Target, acyl carrier protein from Pseudomonas (the sequence may be one domain of it): MLNDECPGDNSIEYTIKAIICAHLLCDFDEIHQTSRFVEDLYADSLDILDMFLQVREQLNLELDTDKLSQTRTVGAFCQLVDQSLRENTKNLLS
Starting binder, a nanobody: QVQLVESGGGLVQPGGSLRLSCAASGFTGGILVAAWFRQAPGKEREGVSWLRVDIDYTTYVDSVKDRFTISRHNANNTVYLQMNMLKPEDTAIYYCAAAISRTRGSRRRAALYWGQGTQVTVSS

Residues are numbered sequentially along each chain, so the nanobody numbers follow no antibody scheme. The site on the target has two characters. One is a greasy helical surface that includes I12, L59, L85, L92 and L93, with the polar N88 and T89 among them. The other is a loop running from L2 to S11, where the acids D4, E5 and D9 sit. In the starting design, binder residues V33 (CDR1), F37 (framework) and L112 (CDR3) all packed against the target's L93. From CDR2, R52 hydrogen-bonded to the target's N88 and to the backbone of its L59, I55 packed on L59 and L85, and Y57 lay against I12, L85 and R86 while hydrogen-bonding to D82. The structures are computed, and so is every gain, loss or lack of change in binding reported here; none was measured.

The first candidate carried D56→H + Y57→V + A110→E, two swaps in CDR2 and one in CDR3. Against the starting design it was predicted to strengthen binding greatly, and it became the incumbent. D56 had only grazed the target's D9; H56 formed a backbone-to-backbone hydrogen bond with N10. V57 kept the packing on the target's I12 and L85 but gave up Y57's contacts with R86 and D82. Position 110 had no lasting contact before or after. The whole pose shifted, bringing the binder's R19 into a salt bridge with the target's E5 and L51 onto D9, while F37 left L93. Removing an acid from beside the acidic D9 probably helped, but the three swaps cannot be separated.

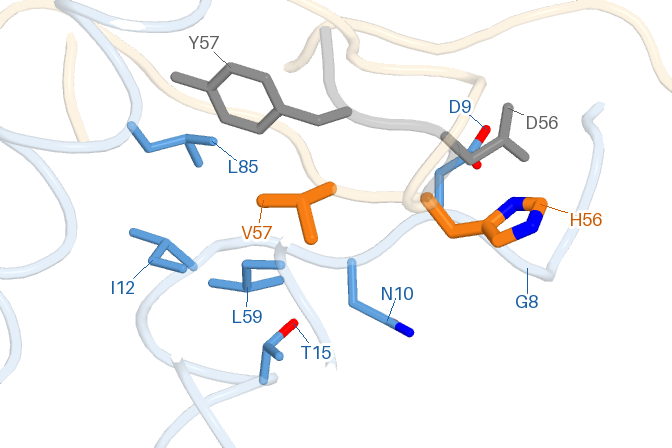
Close-up of Y57→V and D56→H near the target's D9, N10, I12 and L85, with old side chains gray, new ones orange and target residues blue. Here and below, any dashes link polar atoms that lie close in one sampled model; the discussion ignores those that don't recur across predictions.

The next candidate combined A35→L (CDR1) + L51→M (CDR2) + L112→M (CDR3). It was predicted to weaken binding greatly, and the incumbent stayed. A35 had lightly touched the target's L93, L51 had packed on D9 and L112 on L93. The model gave no dependable placement for the new trio, so their contacts cannot be read. One possible reason is that a leucine at 35 was too bulky for its place near L93, though the swaps came as a set.

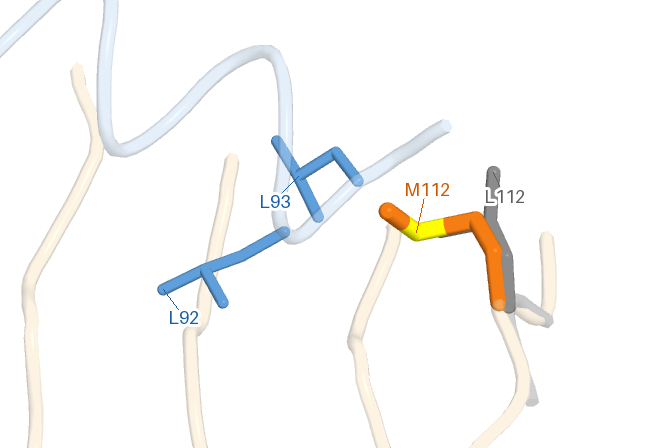
L112→M beside the target's L92 and L93, with the variant laid onto the incumbent's pose.

R109→N, a single swap in CDR3, came next. It too was predicted to weaken binding greatly, leaving the incumbent in place. Neither side chain held a steady contact with the target, and the one recorded change was a gain: the binder's T58 now hydrogen-bonded to the backbone of the target's N10. The contacts therefore do not explain the loss. What certainly went was a positive charge.

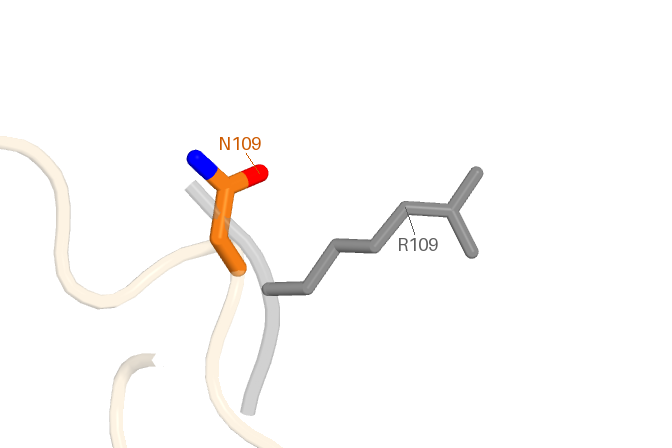
Close-up of R109→N in CDR3, where no target residue lies near enough to be drawn.

Three CDR2 swaps followed together: R52→T + D54→E + I55→L. This candidate was predicted to weaken binding greatly and was not carried forward. In the incumbent, R52 packed on the target's L85, T89 and L92 and hydrogen-bonded to N88 and T89, I55 packed on L59, and D54 had no steady contact. No trustworthy arrangement emerged for the replacements. Threonine is much shorter than arginine and uncharged, so it probably could not cover the same ground, but the blame cannot be assigned to one swap.

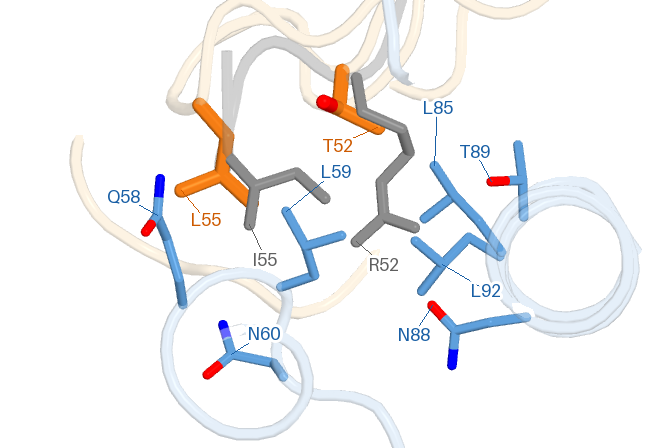
I55→L and R52→T near the target's L59, L85, N88, T89 and L92, with the variant laid onto the incumbent's pose.

The next candidate was R52→P + V57→S in CDR2, + L112→I in CDR3. Binding was again predicted to weaken greatly, and the incumbent held. R52 had served as just described, V57 had packed on the target's I12 and L85, and L112 on L93. The new interface could not be modelled reliably. Proline offers no charge and serine little greasy surface, so both probably suited their neighbours poorly; the share owed to each swap is unknown.

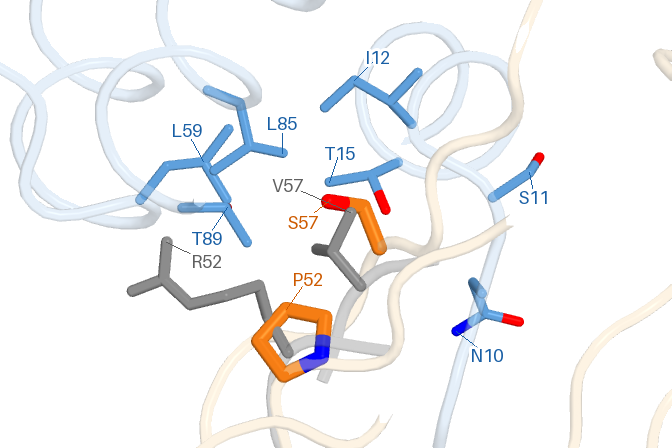
R52→P and V57→S near the target's I12, L59, L85 and T89, with the variant laid onto the incumbent's pose.

A candidate with V33→I (CDR1) + L51→N (CDR2) + A99→G (CDR3) was tried next. It was predicted to weaken binding greatly, so nothing was carried forward. V33 had packed on the target's L92 and L93, L51 on D9, and A99 had skimmed L92 and L93. What replaced those contacts is uncertain, because the predicted pose was not reliable. The polar asparagine may have been a poor stand-in for leucine, but this set does not isolate it.

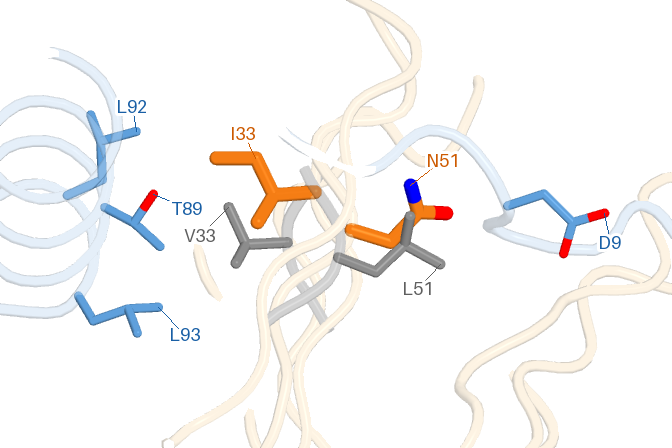
V33→I and L51→N near the target's D9, T89, L92 and L93.

Next, CDR2 took H56→Q + V57→H + T59→E. The outcome was a large predicted weakening, and the incumbent remained. Before the swaps, H56 shared a backbone-to-backbone hydrogen bond with the target's N10, while V57 and T59 both packed on I12 and L85. Afterwards the binding mode was too uncertain to interpret. Placing a charged glutamate and a polar histidine against greasy residues was probably unfavorable, though no single swap can be singled out.

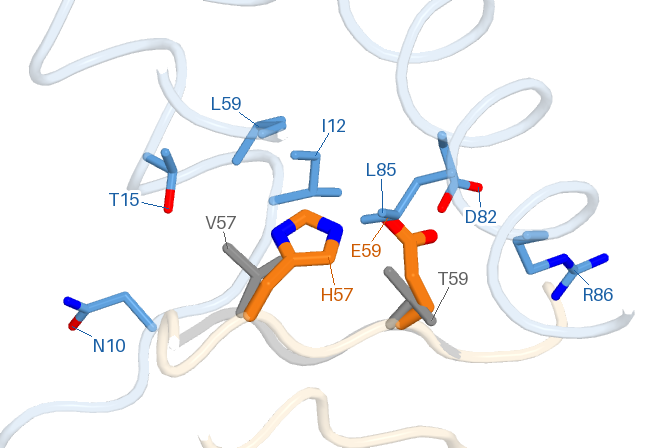
V57→H and T59→E near the target's I12, L85 and R86, with the variant laid onto the incumbent's pose.

The next candidate joined R52→L + V57→Y in CDR2 to R109→D in CDR3. It was predicted to weaken binding greatly, and the incumbent stood. This time the contacts could be read. L52 kept only the packing on the target's T89, losing both hydrogen bonds. Y57 packed on I12, L85 and R86 and hydrogen-bonded to the backbone of R86. Position 109 still had no steady contact. The pose shifted, and the binder's L51 lost D9 while H56 and T58 lost their backbone bonds to N10. Leucine, though greasy, cannot replace arginine's hydrogen bonds, which probably mattered here alongside the other changes.

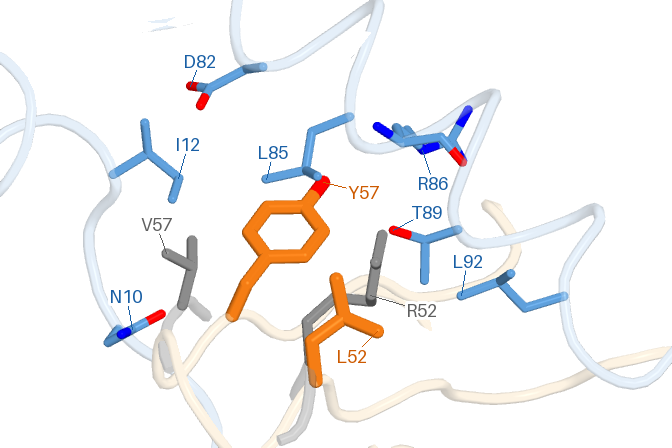
V57→Y and R52→L near the target's I12, L85, R86, T89 and L92.

R52→G then tested that CDR2 position alone. It was predicted to weaken binding greatly, and the incumbent was kept. R52 had packed on the target's L85, T89 and L92 and hydrogen-bonded to N88 and T89. Glycine has no side chain to do any of this, which likely accounts for the loss, and the model found no firm pose without the arginine. Here the effect belongs to position 52 itself.

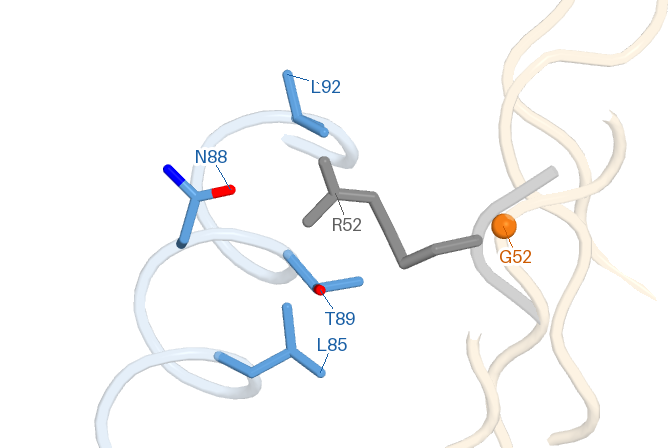
R52→G near the target's L85, N88, T89 and L92, with the variant laid onto the incumbent's pose.

Another lone CDR2 swap, L51→V, was predicted to weaken binding plainly, though less severely than the one before, and was set aside. V51 still packed on the target's D9. Elsewhere the binder's A35 and F37 gained packing on L93, and I55 on L85, but R19 lost its salt bridge with E5, T58 its backbone bond with I12, and T59 its packing on I12. Valine's smaller size may have let the loop side of the interface loosen.

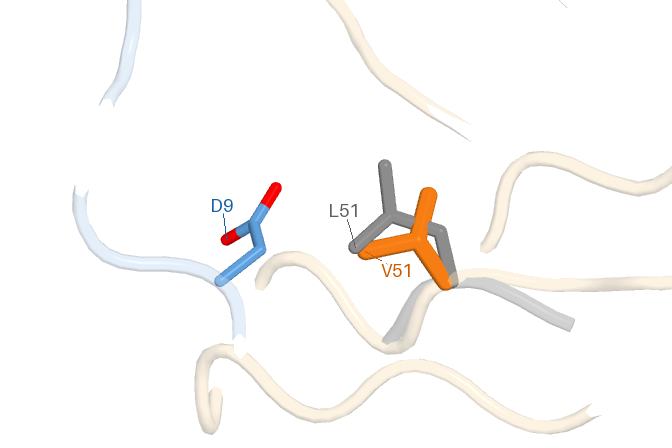
L51→V beside the target's D9.

Next came V57→E + T58→V in CDR2, + L112→A in CDR3. The candidate was predicted to weaken binding greatly, and the incumbent remained. V57 had packed on the target's I12 and L85, and L112 on L93. T58 had paired backbone to backbone with N10 and I12, and its side chain had hydrogen-bonded to the backbone of S11. None of the replacements could be placed with assurance. A charge at 57 facing greasy residues was probably costly, but valine at 58 also removed a hydrogen-bonding side chain, and the effects are entangled.

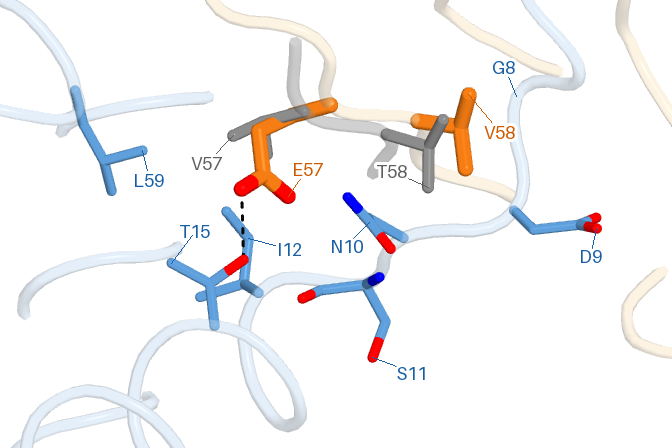
V57→E and T58→V near the target's N10, S11 and I12.

H56→G, alone in CDR2, was predicted to weaken binding plainly, so the incumbent kept its histidine. The backbone-to-backbone hydrogen bond with the target's N10 survived, as it does not need a side chain. What disappeared was further off: salt bridges from the binder's framework K65 to the target's E13 and D82. Why a change at 56 should cost those is not evident from the contacts.

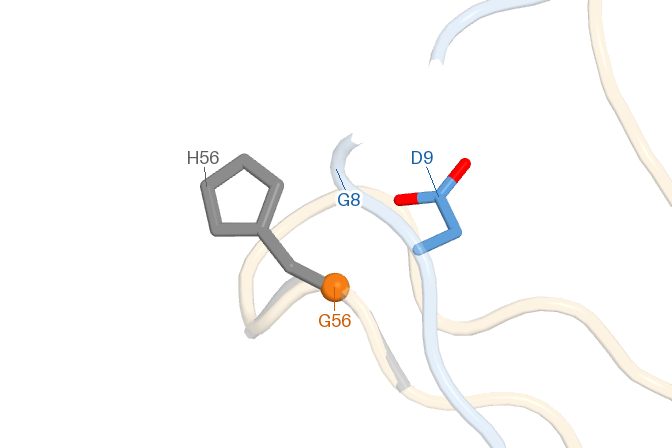
H56→G near the target's G8 and D9.

In CDR3, A99→E was tried by itself. It was predicted to weaken binding greatly and was not adopted. A99 had lightly touched the target's L92 and L93, and no well-defined pose was found with glutamate there. A larger, negatively charged side chain is a likely mismatch for a small space beside two leucines.

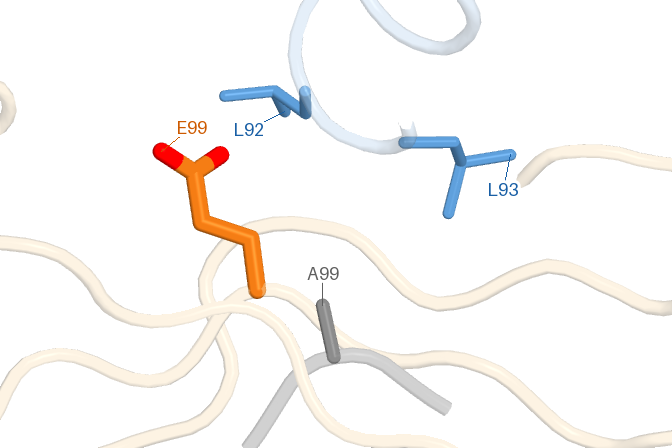
A99→E beside the target's L92 and L93.

One residue earlier in CDR3, A98→V was predicted to strengthen binding plainly, and it became the new incumbent. Neither alanine nor valine at 98 held a steady contact with the target. The gains lay elsewhere: the binder's F37 packed on L93, V57 reached T15, and R107 packed on N60, while K65 lost its salt bridge with D82. The larger valine may have steadied CDR3 from within, but that is only an inference.

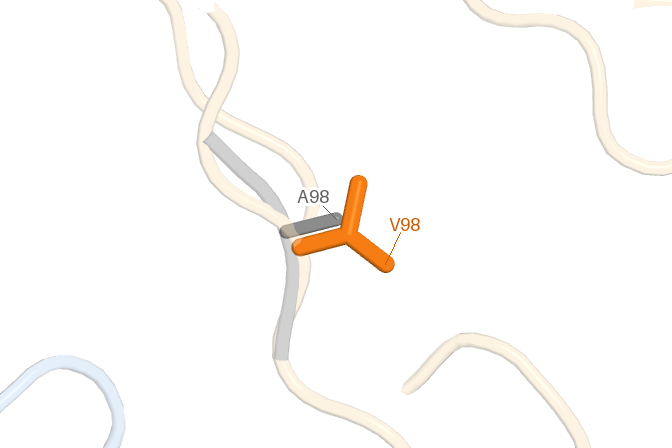
A98→V in CDR3, where no target residue lies near enough to be drawn.

Against this new incumbent came L32→V (CDR1) + I55→V (CDR2) + A99→V (CDR3). Binding was predicted to weaken plainly, and the incumbent stayed. L32 had packed on the target's L92, and V32 lost that contact. V55 still packed on L59, and V99 still only brushed L92 and L93. Also gone were a hydrogen bond from the backbone of the binder's Y60 to R86, R107's packing on N60, and R109's hydrogen bond to the backbone of L92. The shorter side chain at 32 may have contributed, but the swaps were not separated.

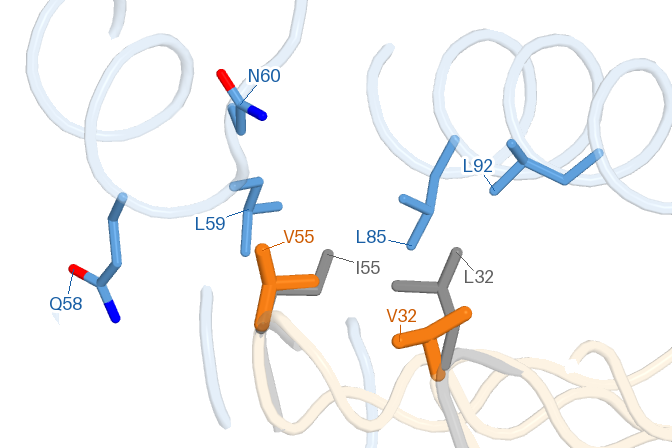
I55→V and L32→V near the target's L59, L85 and L92.

R107→S, a single CDR3 swap, was predicted to weaken binding plainly and was not carried forward. R107 had packed on and hydrogen-bonded to the target's N60; S107 had no steady contact. The binder's K65 regained its salt bridge with D82, but R19 lost L2, V57 lost T15, and the Y60 backbone bond to R86 vanished. Serine was probably too short to reach N60.

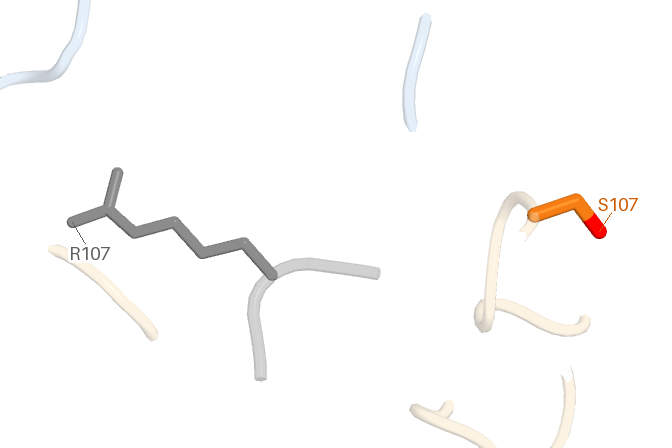
R107→S in CDR3, with the old binder laid onto the new pose and no target residue near enough to be drawn.

In CDR2, V57→P was predicted to weaken binding greatly, and the incumbent held. V57 had packed on the target's I12, T15 and L85. Proline is also nonpolar, so greasiness alone does not settle the matter; its rigid ring probably disturbed a stretch whose neighbours, H56 and T58, bond to the target through their backbones. The proline variant had no reliable pose.

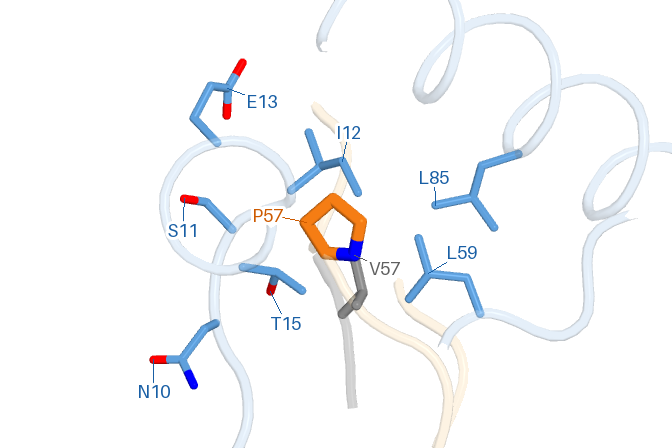
V57→P near the target's I12, T15, L59 and L85, with the variant laid onto the incumbent's pose.

A35→I, in CDR1, was predicted to weaken binding plainly, and the alanine stayed. I35 touched the target's L93 as lightly as A35 had. The binder's R109 gained packing on L93, and E110 gained backbone-to-backbone bonds with L92 and S94. Against that, R19 lost L2, and both L32 and V33 lost L92. The bulkier side chain may have pushed its CDR1 neighbours out of place.

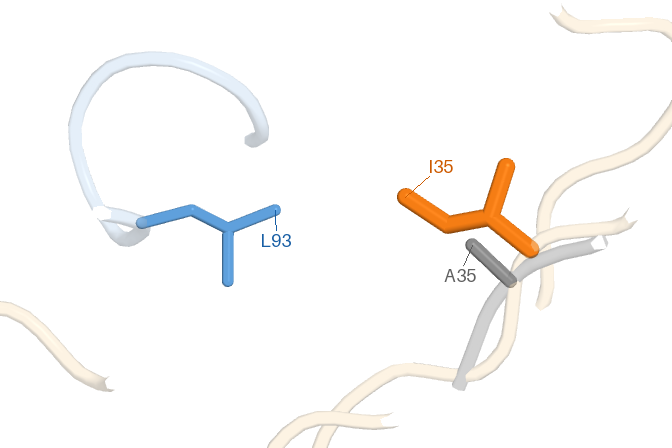
A35→I beside the target's L93.

The last candidate was L32→Y (CDR1) + T58→S (CDR2) + A99→K (CDR3). It was predicted to weaken binding greatly, and the incumbent was unchanged. L32 had packed on the target's L92, A99 had grazed L92 and L93, and T58 had bonded to N10 and I12 through its backbone and to the backbone of S11 through its side chain. The altered interface could not be resolved. A charged lysine beside leucines was probably unwelcome, but the three swaps cannot be told apart.

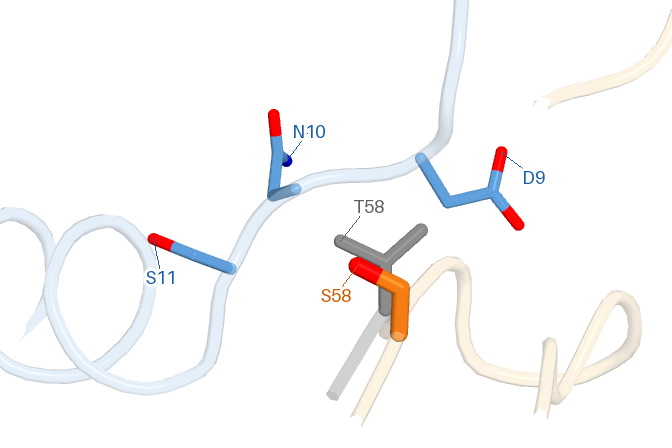
T58→S near the target's D9, N10 and S11.

The best design overall was therefore the incumbent carrying D56→H, Y57→V, A98→V and A110→E, predicted to bind far more strongly than the start.
Final binder: QVQLVESGGGLVQPGGSLRLSCAASGFTGGILVAAWFRQAPGKEREGVSWLRVDIHVTTYVDSVKDRFTISRHNANNTVYLQMNMLKPEDTAIYYCAVAISRTRGSRRREALYWGQGTQVTVSS

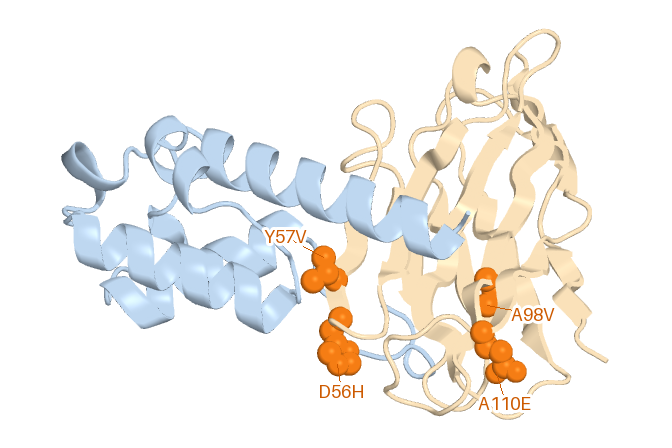
The whole final complex, with the target pale blue, the binder pale orange and the side chains that differ from the start as orange spheres.

Taken together, the predictions favor a binder that meets this target's greasy helices with compact nonpolar side chains and keeps a few arginines at set places. Position 52 is the clearest case: arginine spans the target's L85, T89 and L92 and bonds to N88 and T89, and glycine alone was enough to undo the design, while threonine, proline and leucine failed in company. Arginine is also favored at 107, where it reaches N60, and at 109, where asparagine alone was costly for reasons the contacts leave open.

At 57, valine suits the greasy patch around I12 and L85. Proline failed there alone; serine, histidine, glutamate and tyrosine failed only within groups, so their cases are weaker. Leucine is favored over valine at 51, and histidine over glycine at 56. Small residues are favored near L92 and L93: alanine at 35 over isoleucine, and alanine at 99 over glutamate. L32, V33, I55, T58 and L112 all touch the target in the final model, but their replacements were tried only in combination, so keeping them is prudent rather than proven. Valine at 98 shows that a residue without direct contact can still matter.

What to avoid, on these predictions, is trading away the arginines, putting charge against the leucines, or adding bulk where alanine already fits.